A helical minibinder against a Sulfurihydrogenibium DUF6036 protein

The starting design was a 72-residue minibinder that laid two helices against a DUF6036 domain-containing protein from Sulfurihydrogenibium. Both the structures and the changes in binding were computed, by a model that rated predicted interfaces, and nothing was measured.

Target, possibly one domain of the protein: MNDKEKILELLKQFVIEKKEPLELILVGALALPFYDVEFRFTYDLDAEIQQGNIEDLYFYLKSKGFESDLSENVSGWSVISMPSGYRERSQIVYQSDLLTIKILSPEDYIIMKLRRGTTQDIEDALAVAKTKKVKKQDLDVLYEKVLKESIKDTALFNFKKIYALFINELLKRQ

Starting binder: QEKEIKLYFLKELFLFLQKVYKSFRKIFKKLLNSDDYSDEFQRIIFTIKYKINRIYDKVKEIFAKEILKLEQ

The two are predicted to dock like this:
Amino acid sequence: MNDKEKILELLKQFVIEKKEPLELILVGALALPFYDVEFRFTYDLDAEIQQGNIEDLYFYLKSKGFESDLSENVSGWSVISMPSGYRERSQIVYQSDLLTIKILSPEDYIIMKLRRGTTQDIEDALAVAKTKKVKKQDLDVLYEKVLKESIKDTALFNFKKIYALFINELLKRQ
Amino acid sequence: QEKEIKLYFLKELFLFLQKVYKSFRKIFKKLLNSDDYSDEFQRIIFTIKYKINRIYDKVKEIFAKEILKLEQ
């Protein structure tokens, strides 16, 4: 079973057992297969829960050997805001009566990874940018939203530096 | 001048709360990942973590909104 199918079956089983709706935006490494990025499967599911019982999902994932970071607001995970409208830009990758799985737009995913900006985050972002053929112009639109919507402090200054480094590497690989 | 002092205070408090919240998240993650505790205890810890998350999100939203107003 490929990585997308593993993630789909994991979450399908949850809604079958609970018989309650679940709607989420996958973030983090488990979102990568949905951008057609090759990665080593990880037992760490991070998501913004838009509908569903977060406690039940957390302990279900734990019973399946997964760690998870589940929240109603992934923008709040950082001092650096997600660019406004990211939820509306999200893309449905699976939908049934009880289960809706979304991912961020490729551009929003890149911005999210650059908020933390570890070496692995930058490599994940570059891989998504490559497979989804993300353009600097489209990233700059979201980047400017982040600058306007985030408080001005050291974290924002560091984000600007990380973004500049990312863009240089992106353009170098084109 | 008074606006700049208010802005400085609100930013410092906001960033302090973020640091405290990150510390709480680390502690709760360790407790929830340990096999030393009963399922019932871990559900209580999760409930506490979840309620703190929701309060923090609201506090953060209010503070960020006021800070952004003052920065304009």

At one end of the interface, binder Phe46 rested on a target helix, against Ile54, Glu55, Tyr58 and Phe59. At the other, binder Phe14, Ile67 and Leu68 gathered around target Ile151 in a loop. Each design was made from the best so far, the parent, and compared with it.

Design 1. Lys22Phe replaced a first-helix lysine that had no steady target contact. Predicted affinity was about the same, so the parent stayed. The ring only grazed target Trp77 and Val79, probably burying little surface. Elsewhere, binder Lys11 gained contact with target Ile151, while binder Arg25 lost its salt bridge and Lys60 a hydrogen bond.

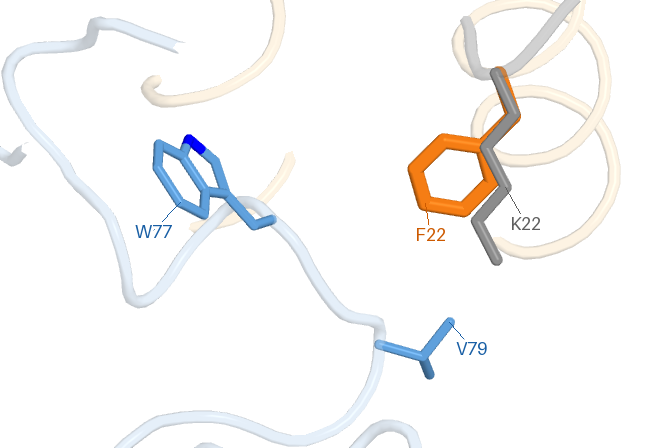
Lys22Phe near target Trp77 and Val79, with the old side chain gray, the new one orange and target residues blue. These views use one predicted model apiece and draw its polar contacts as dashes; the text goes by what most predictions agree on, which may be fewer bonds.

Design 2. Arg43Tyr/Thr47Val changed the second helix, where Arg43 formed salt bridges with target Glu55 and Asp56 and leaned on Phe59, and Thr47 just brushed Glu55. The design ranked worse and was dropped. It could not be placed reliably on the target. Losing a positive charge beside two acids was a plausible cause, though the substitutions were not separated.

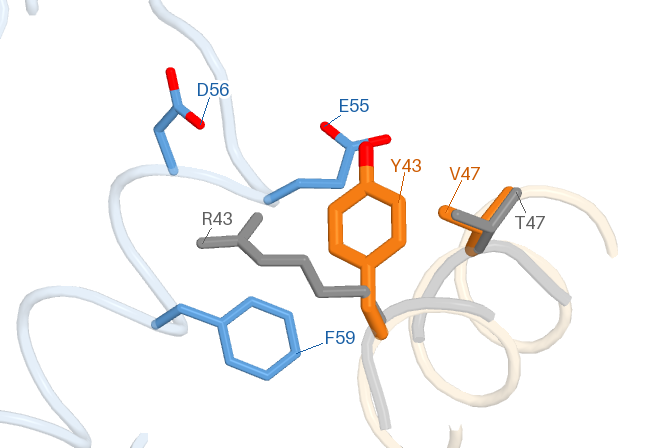
Arg43Tyr/Thr47Val with target Glu55, Asp56 and Phe59.

Design 3. Arg43Glu, alone, reversed the charge facing target Glu55 and Asp56. This design was predicted to bind worse and was set aside. Glu43 still lay against target Phe59, but the salt bridges were gone, suggesting that packing could not replace charge pairing. The neighboring acids may also have repelled it.

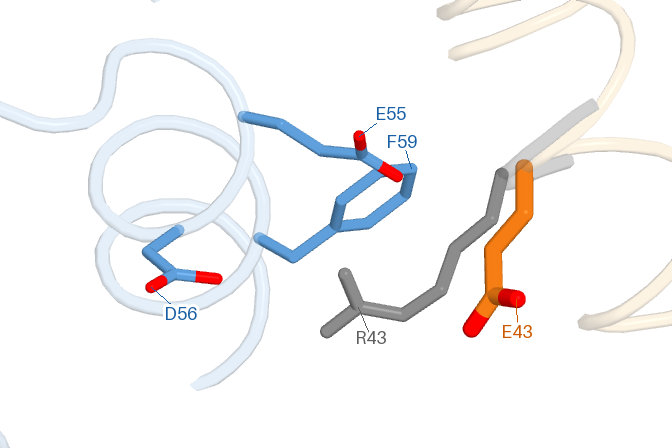
Arg43Glu with target Glu55, Asp56 and Phe59.

Design 4. Gln42Phe/Glu71Lys altered both ends of the second helix. Gln42 had touched target Phe59, while Glu71 had lain against target Lys152 and hydrogen-bonded to its backbone. Predicted affinity was far lower, and the parent stood. No dependable pose emerged, so contacts could not explain the result, although a lysine facing target Lys152 might have been repelled.

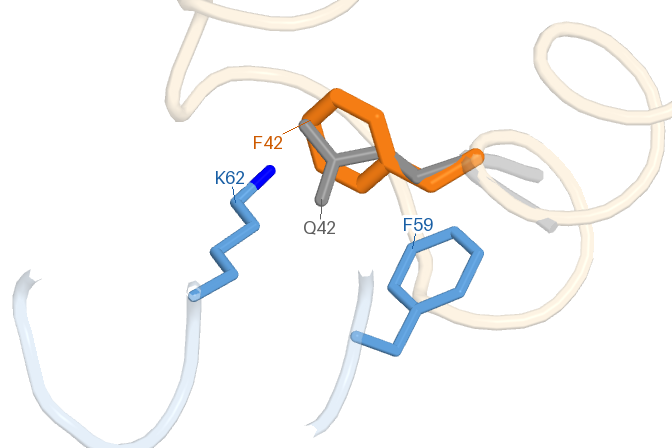
Gln42Phe with target Phe59 and Lys62.

Design 5. Leu68Met/Glu71Ala changed two late second-helix residues: Leu68, against target Glu149 and Ile151, and Glu71, bonded to the target Lys152 backbone. The pair was inferior by the score and was discarded. Met68 touched Glu149 and Ser150, leaving Ile151 to be picked up by binder Ala64, and Ala71 made no lasting contact. Either change could have loosened the hold on this loop.

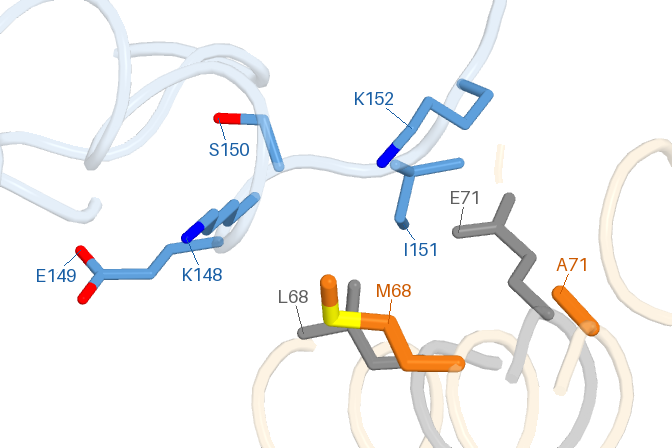
Leu68Met/Glu71Ala with target residues Lys148 through Lys152.

Design 6. Arg25Met replaced the first-helix arginine that paired with Asp69 on a target strand. The ranking hardly moved, and the parent remained. Met25 found no steady partner, so that salt bridge apparently contributed little, as is common for ion pairs open to water.

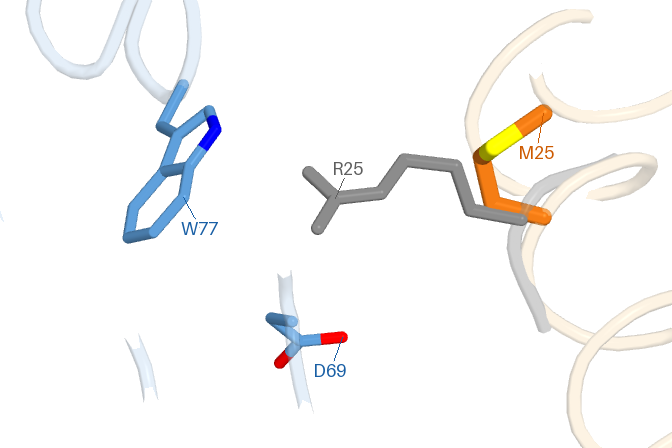
Arg25Met with target Asp69 and Trp77.

Design 7. In Leu32Ala/Glu71Gln, the first-helix leucine had rested on target Tyr58, with its backbone bonded to Lys62, and Glu71 had held target Lys152. These substitutions were expected to reduce affinity and were not kept. Gln71 preserved the Lys152 contacts, whereas Ala32 scarcely reached Tyr58 or Lys62, making the lost leucine the likelier cause. Binder Lys60 also moved a hydrogen bond from target Gly76 to Ser75.

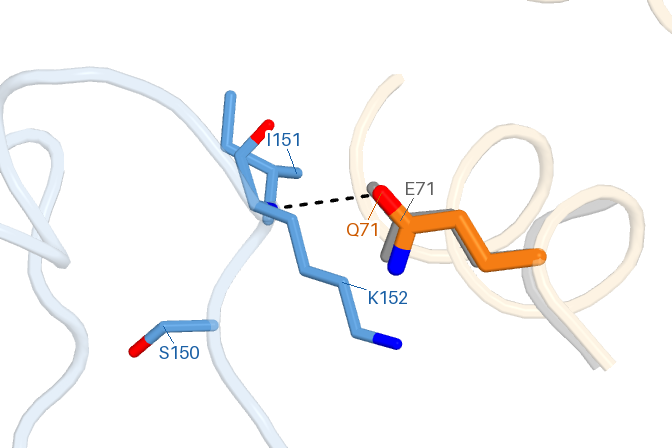
Glu71Gln with target Ser150, Ile151 and Lys152.

Design 8. Gln18Ile/Arg43Val replaced a first-helix glutamine lying on target Val79 and the arginine paired with target Glu55 and Asp56. It ranked worse, leaving the parent in place. Ile18 still touched Val79 and Val43 still touched Phe59, but the salt bridges disappeared. Their loss fitted the earlier results at position 43, though Ile18 may have contributed.

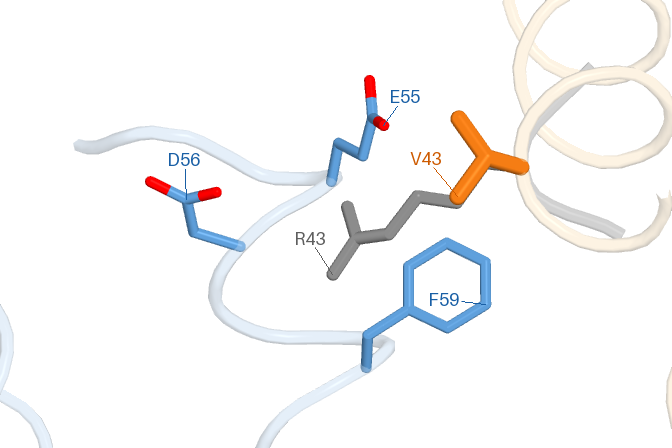
Arg43Val with target Glu55, Asp56 and Phe59.

Design 9. Ala64Lys lengthened a second-helix residue that had no stable contact with the target. Predicted affinity was higher, and this design became the parent. Lys64 hydrogen-bonded to Ser81 in a target loop, and binder Tyr50 gained packing against target Glu72. The long side chain probably helped by reaching a polar partner that alanine could not.

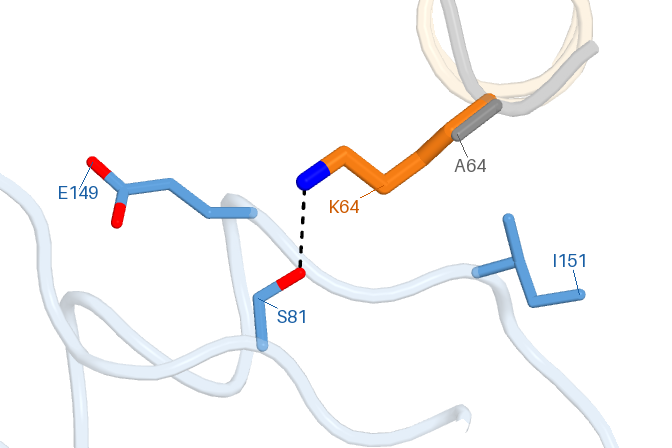
Ala64Lys with target Ser81, Glu149 and Ile151.

Design 10. Phe14Trp/Glu71Gln changed the first-helix ring, which in the new parent touched target Val79 and Ile151, and the glutamate lying on Ile151 and Lys152. It was inferior by the score and went no further. Trp14 touched only Ile151, and Gln71 kept only its Lys152 contacts. Binder Leu68 lost Ile151, although Lys64 gained a bond to the target Glu149 backbone. The larger ring may have disturbed this hydrophobic cluster.

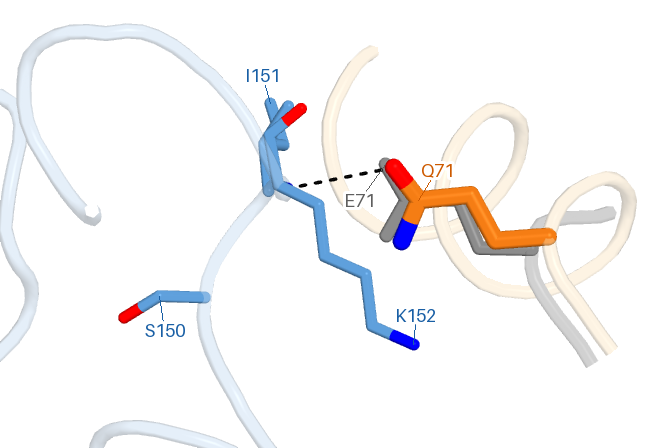
Glu71Gln with target Ser150, Ile151 and Lys152.

Design 11. Tyr50Leu/Asn53Gln lay midway along the second helix. Tyr50 had touched target Ile54 and Glu72, hydrogen-bonding to the latter, while Asn53 had no steady partner. The pair was predicted to bind better and became the parent. Leu50 kept Ile54 but gave up Glu72, and Gln53 reached target Ser71. A compact hydrophobic side chain may have suited Ile54, or glutamine's extra length may have helped; neither was tried alone.

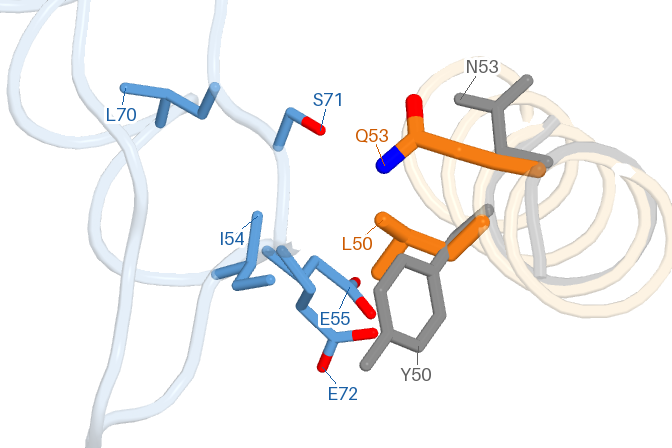
Tyr50Leu/Asn53Gln with target Ile54, Glu55, Leu70, Ser71 and Glu72.

Design 12. Glu71Gln, now alone, removed the charge from the residue lying on target Ile151 and Lys152. Predicted affinity was essentially unchanged, and the parent was retained. Gln71 kept the packing and backbone hydrogen bond at Lys152, so the charge seemed dispensable. This pointed toward Leu32Ala and Phe14Trp as the liabilities in designs 7 and 10, though those had different parents.

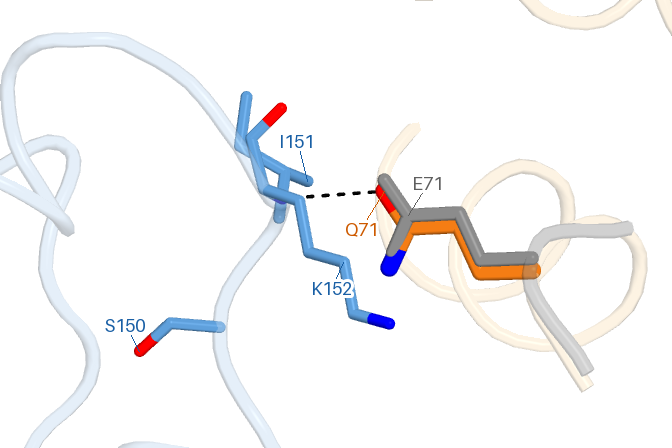
Glu71Gln with target Ser150, Ile151 and Lys152.

Design 13. Arg25Thr/Glu71Leu replaced the binder's partners for target Asp69 and Lys152. The design ranked far worse and was abandoned. Neither new residue held a contact, and binder Leu15, Lys60 and Leu68 lost their links to target Val79, Gly76 and Glu149, respectively. Since methionine had been tolerated at 25, suspicion fell on Leu71, whose side chain cannot hydrogen-bond, though threonine could also have weakened the first helix.

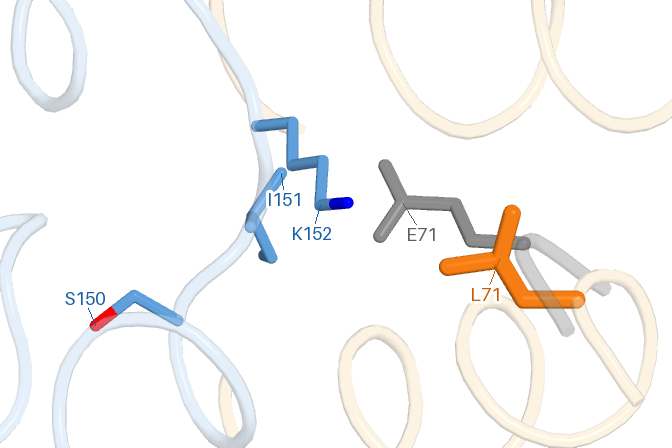
Glu71Leu with target Ser150, Ile151 and Lys152.

Design 14. Gln1Gly trimmed the binder's first residue, which sat in a loop clear of the target. The design ranked level with the parent, which stayed. Glycine made no contact either, as expected so far from the interface.

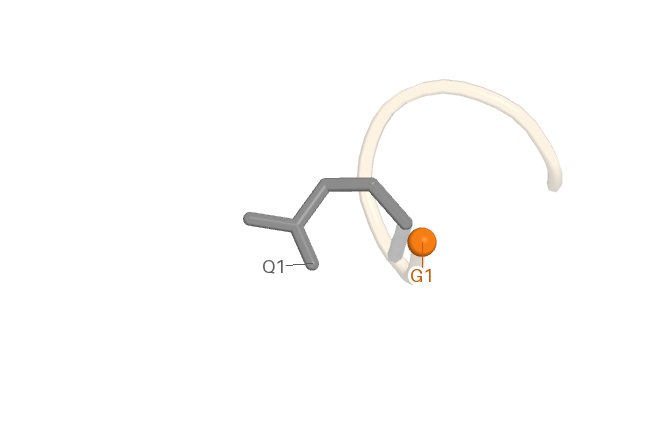
Gln1Gly, with no target residue close enough to be drawn.

Design 15. Gln42Trp/Arg43Thr changed second-helix neighbors that both touched target Phe59. Gln42 also hydrogen-bonded to target Lys62, and Arg43 paired with Glu55 and Asp56. The substitutions were expected to reduce affinity sharply and were rejected. Trp42 kept Phe59 without the hydrogen bond, and Thr43 lost all steady contact. Binder Asp57 gained target Asn73, while Leu68 lost target Ser150. The missing salt bridges probably mattered again, perhaps compounded by the bulky ring.

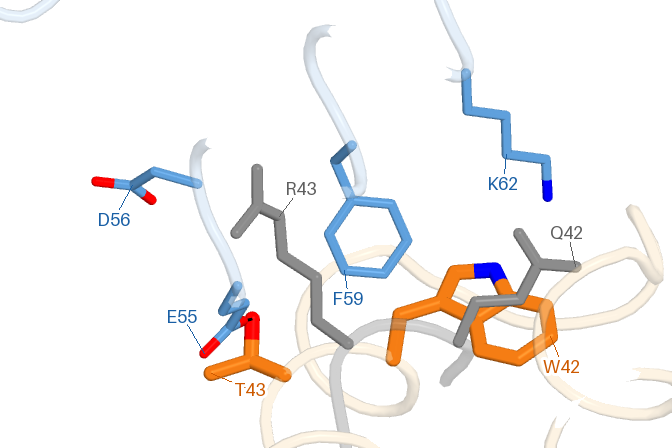
Gln42Trp/Arg43Thr with target Glu55, Asp56, Phe59 and Lys62.

The best overall was design 11, carrying Tyr50Leu/Asn53Gln/Ala64Lys. It ranked far better than the starting design, and its interface was predicted with confidence.

Final binder: QEKEIKLYFLKELFLFLQKVYKSFRKIFKKLLNSDDYSDEFQRIIFTIKLKIQRIYDKVKEIFKKEILKLEQ

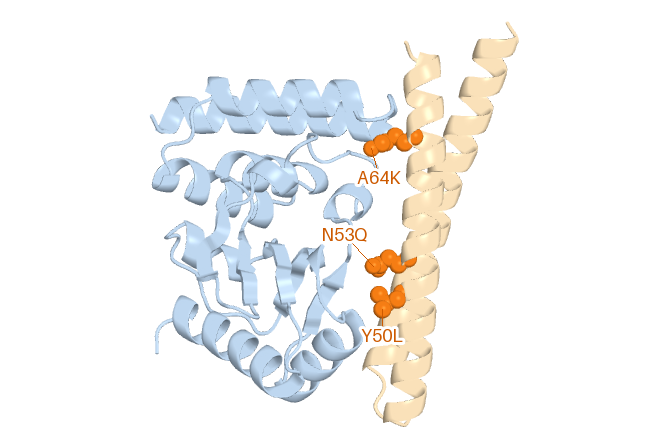
The final complex, with the target pale blue, the binder pale orange and side chains that differ from the start as orange spheres.

Along the target helix, the predictions favored arginine at binder position 43, facing Glu55 and Asp56; every design that replaced it ranked worse. Binder Phe46, never varied, and Leu32 supplied hydrophobic packing nearby. At the target's Ile151 loop, they favored keeping binder Phe14, Ile67 (also unvaried) and Leu68, with glutamate or glutamine at 71 to bond to the Lys152 backbone. The predicted gains came from Lys64 reaching target Ser81, and from Leu50 and Gln53 together, on target Ile54 and Ser71. Binder positions 1, 22 and 25 each tolerated a single substitution.

The clearest thing to avoid was an acid at binder position 43. On the weaker evidence of paired substitutions, the predictions also disfavored aromatic rings at 42, tryptophan at 14, alanine at 32, methionine at 68, and alanine, leucine or lysine at 71.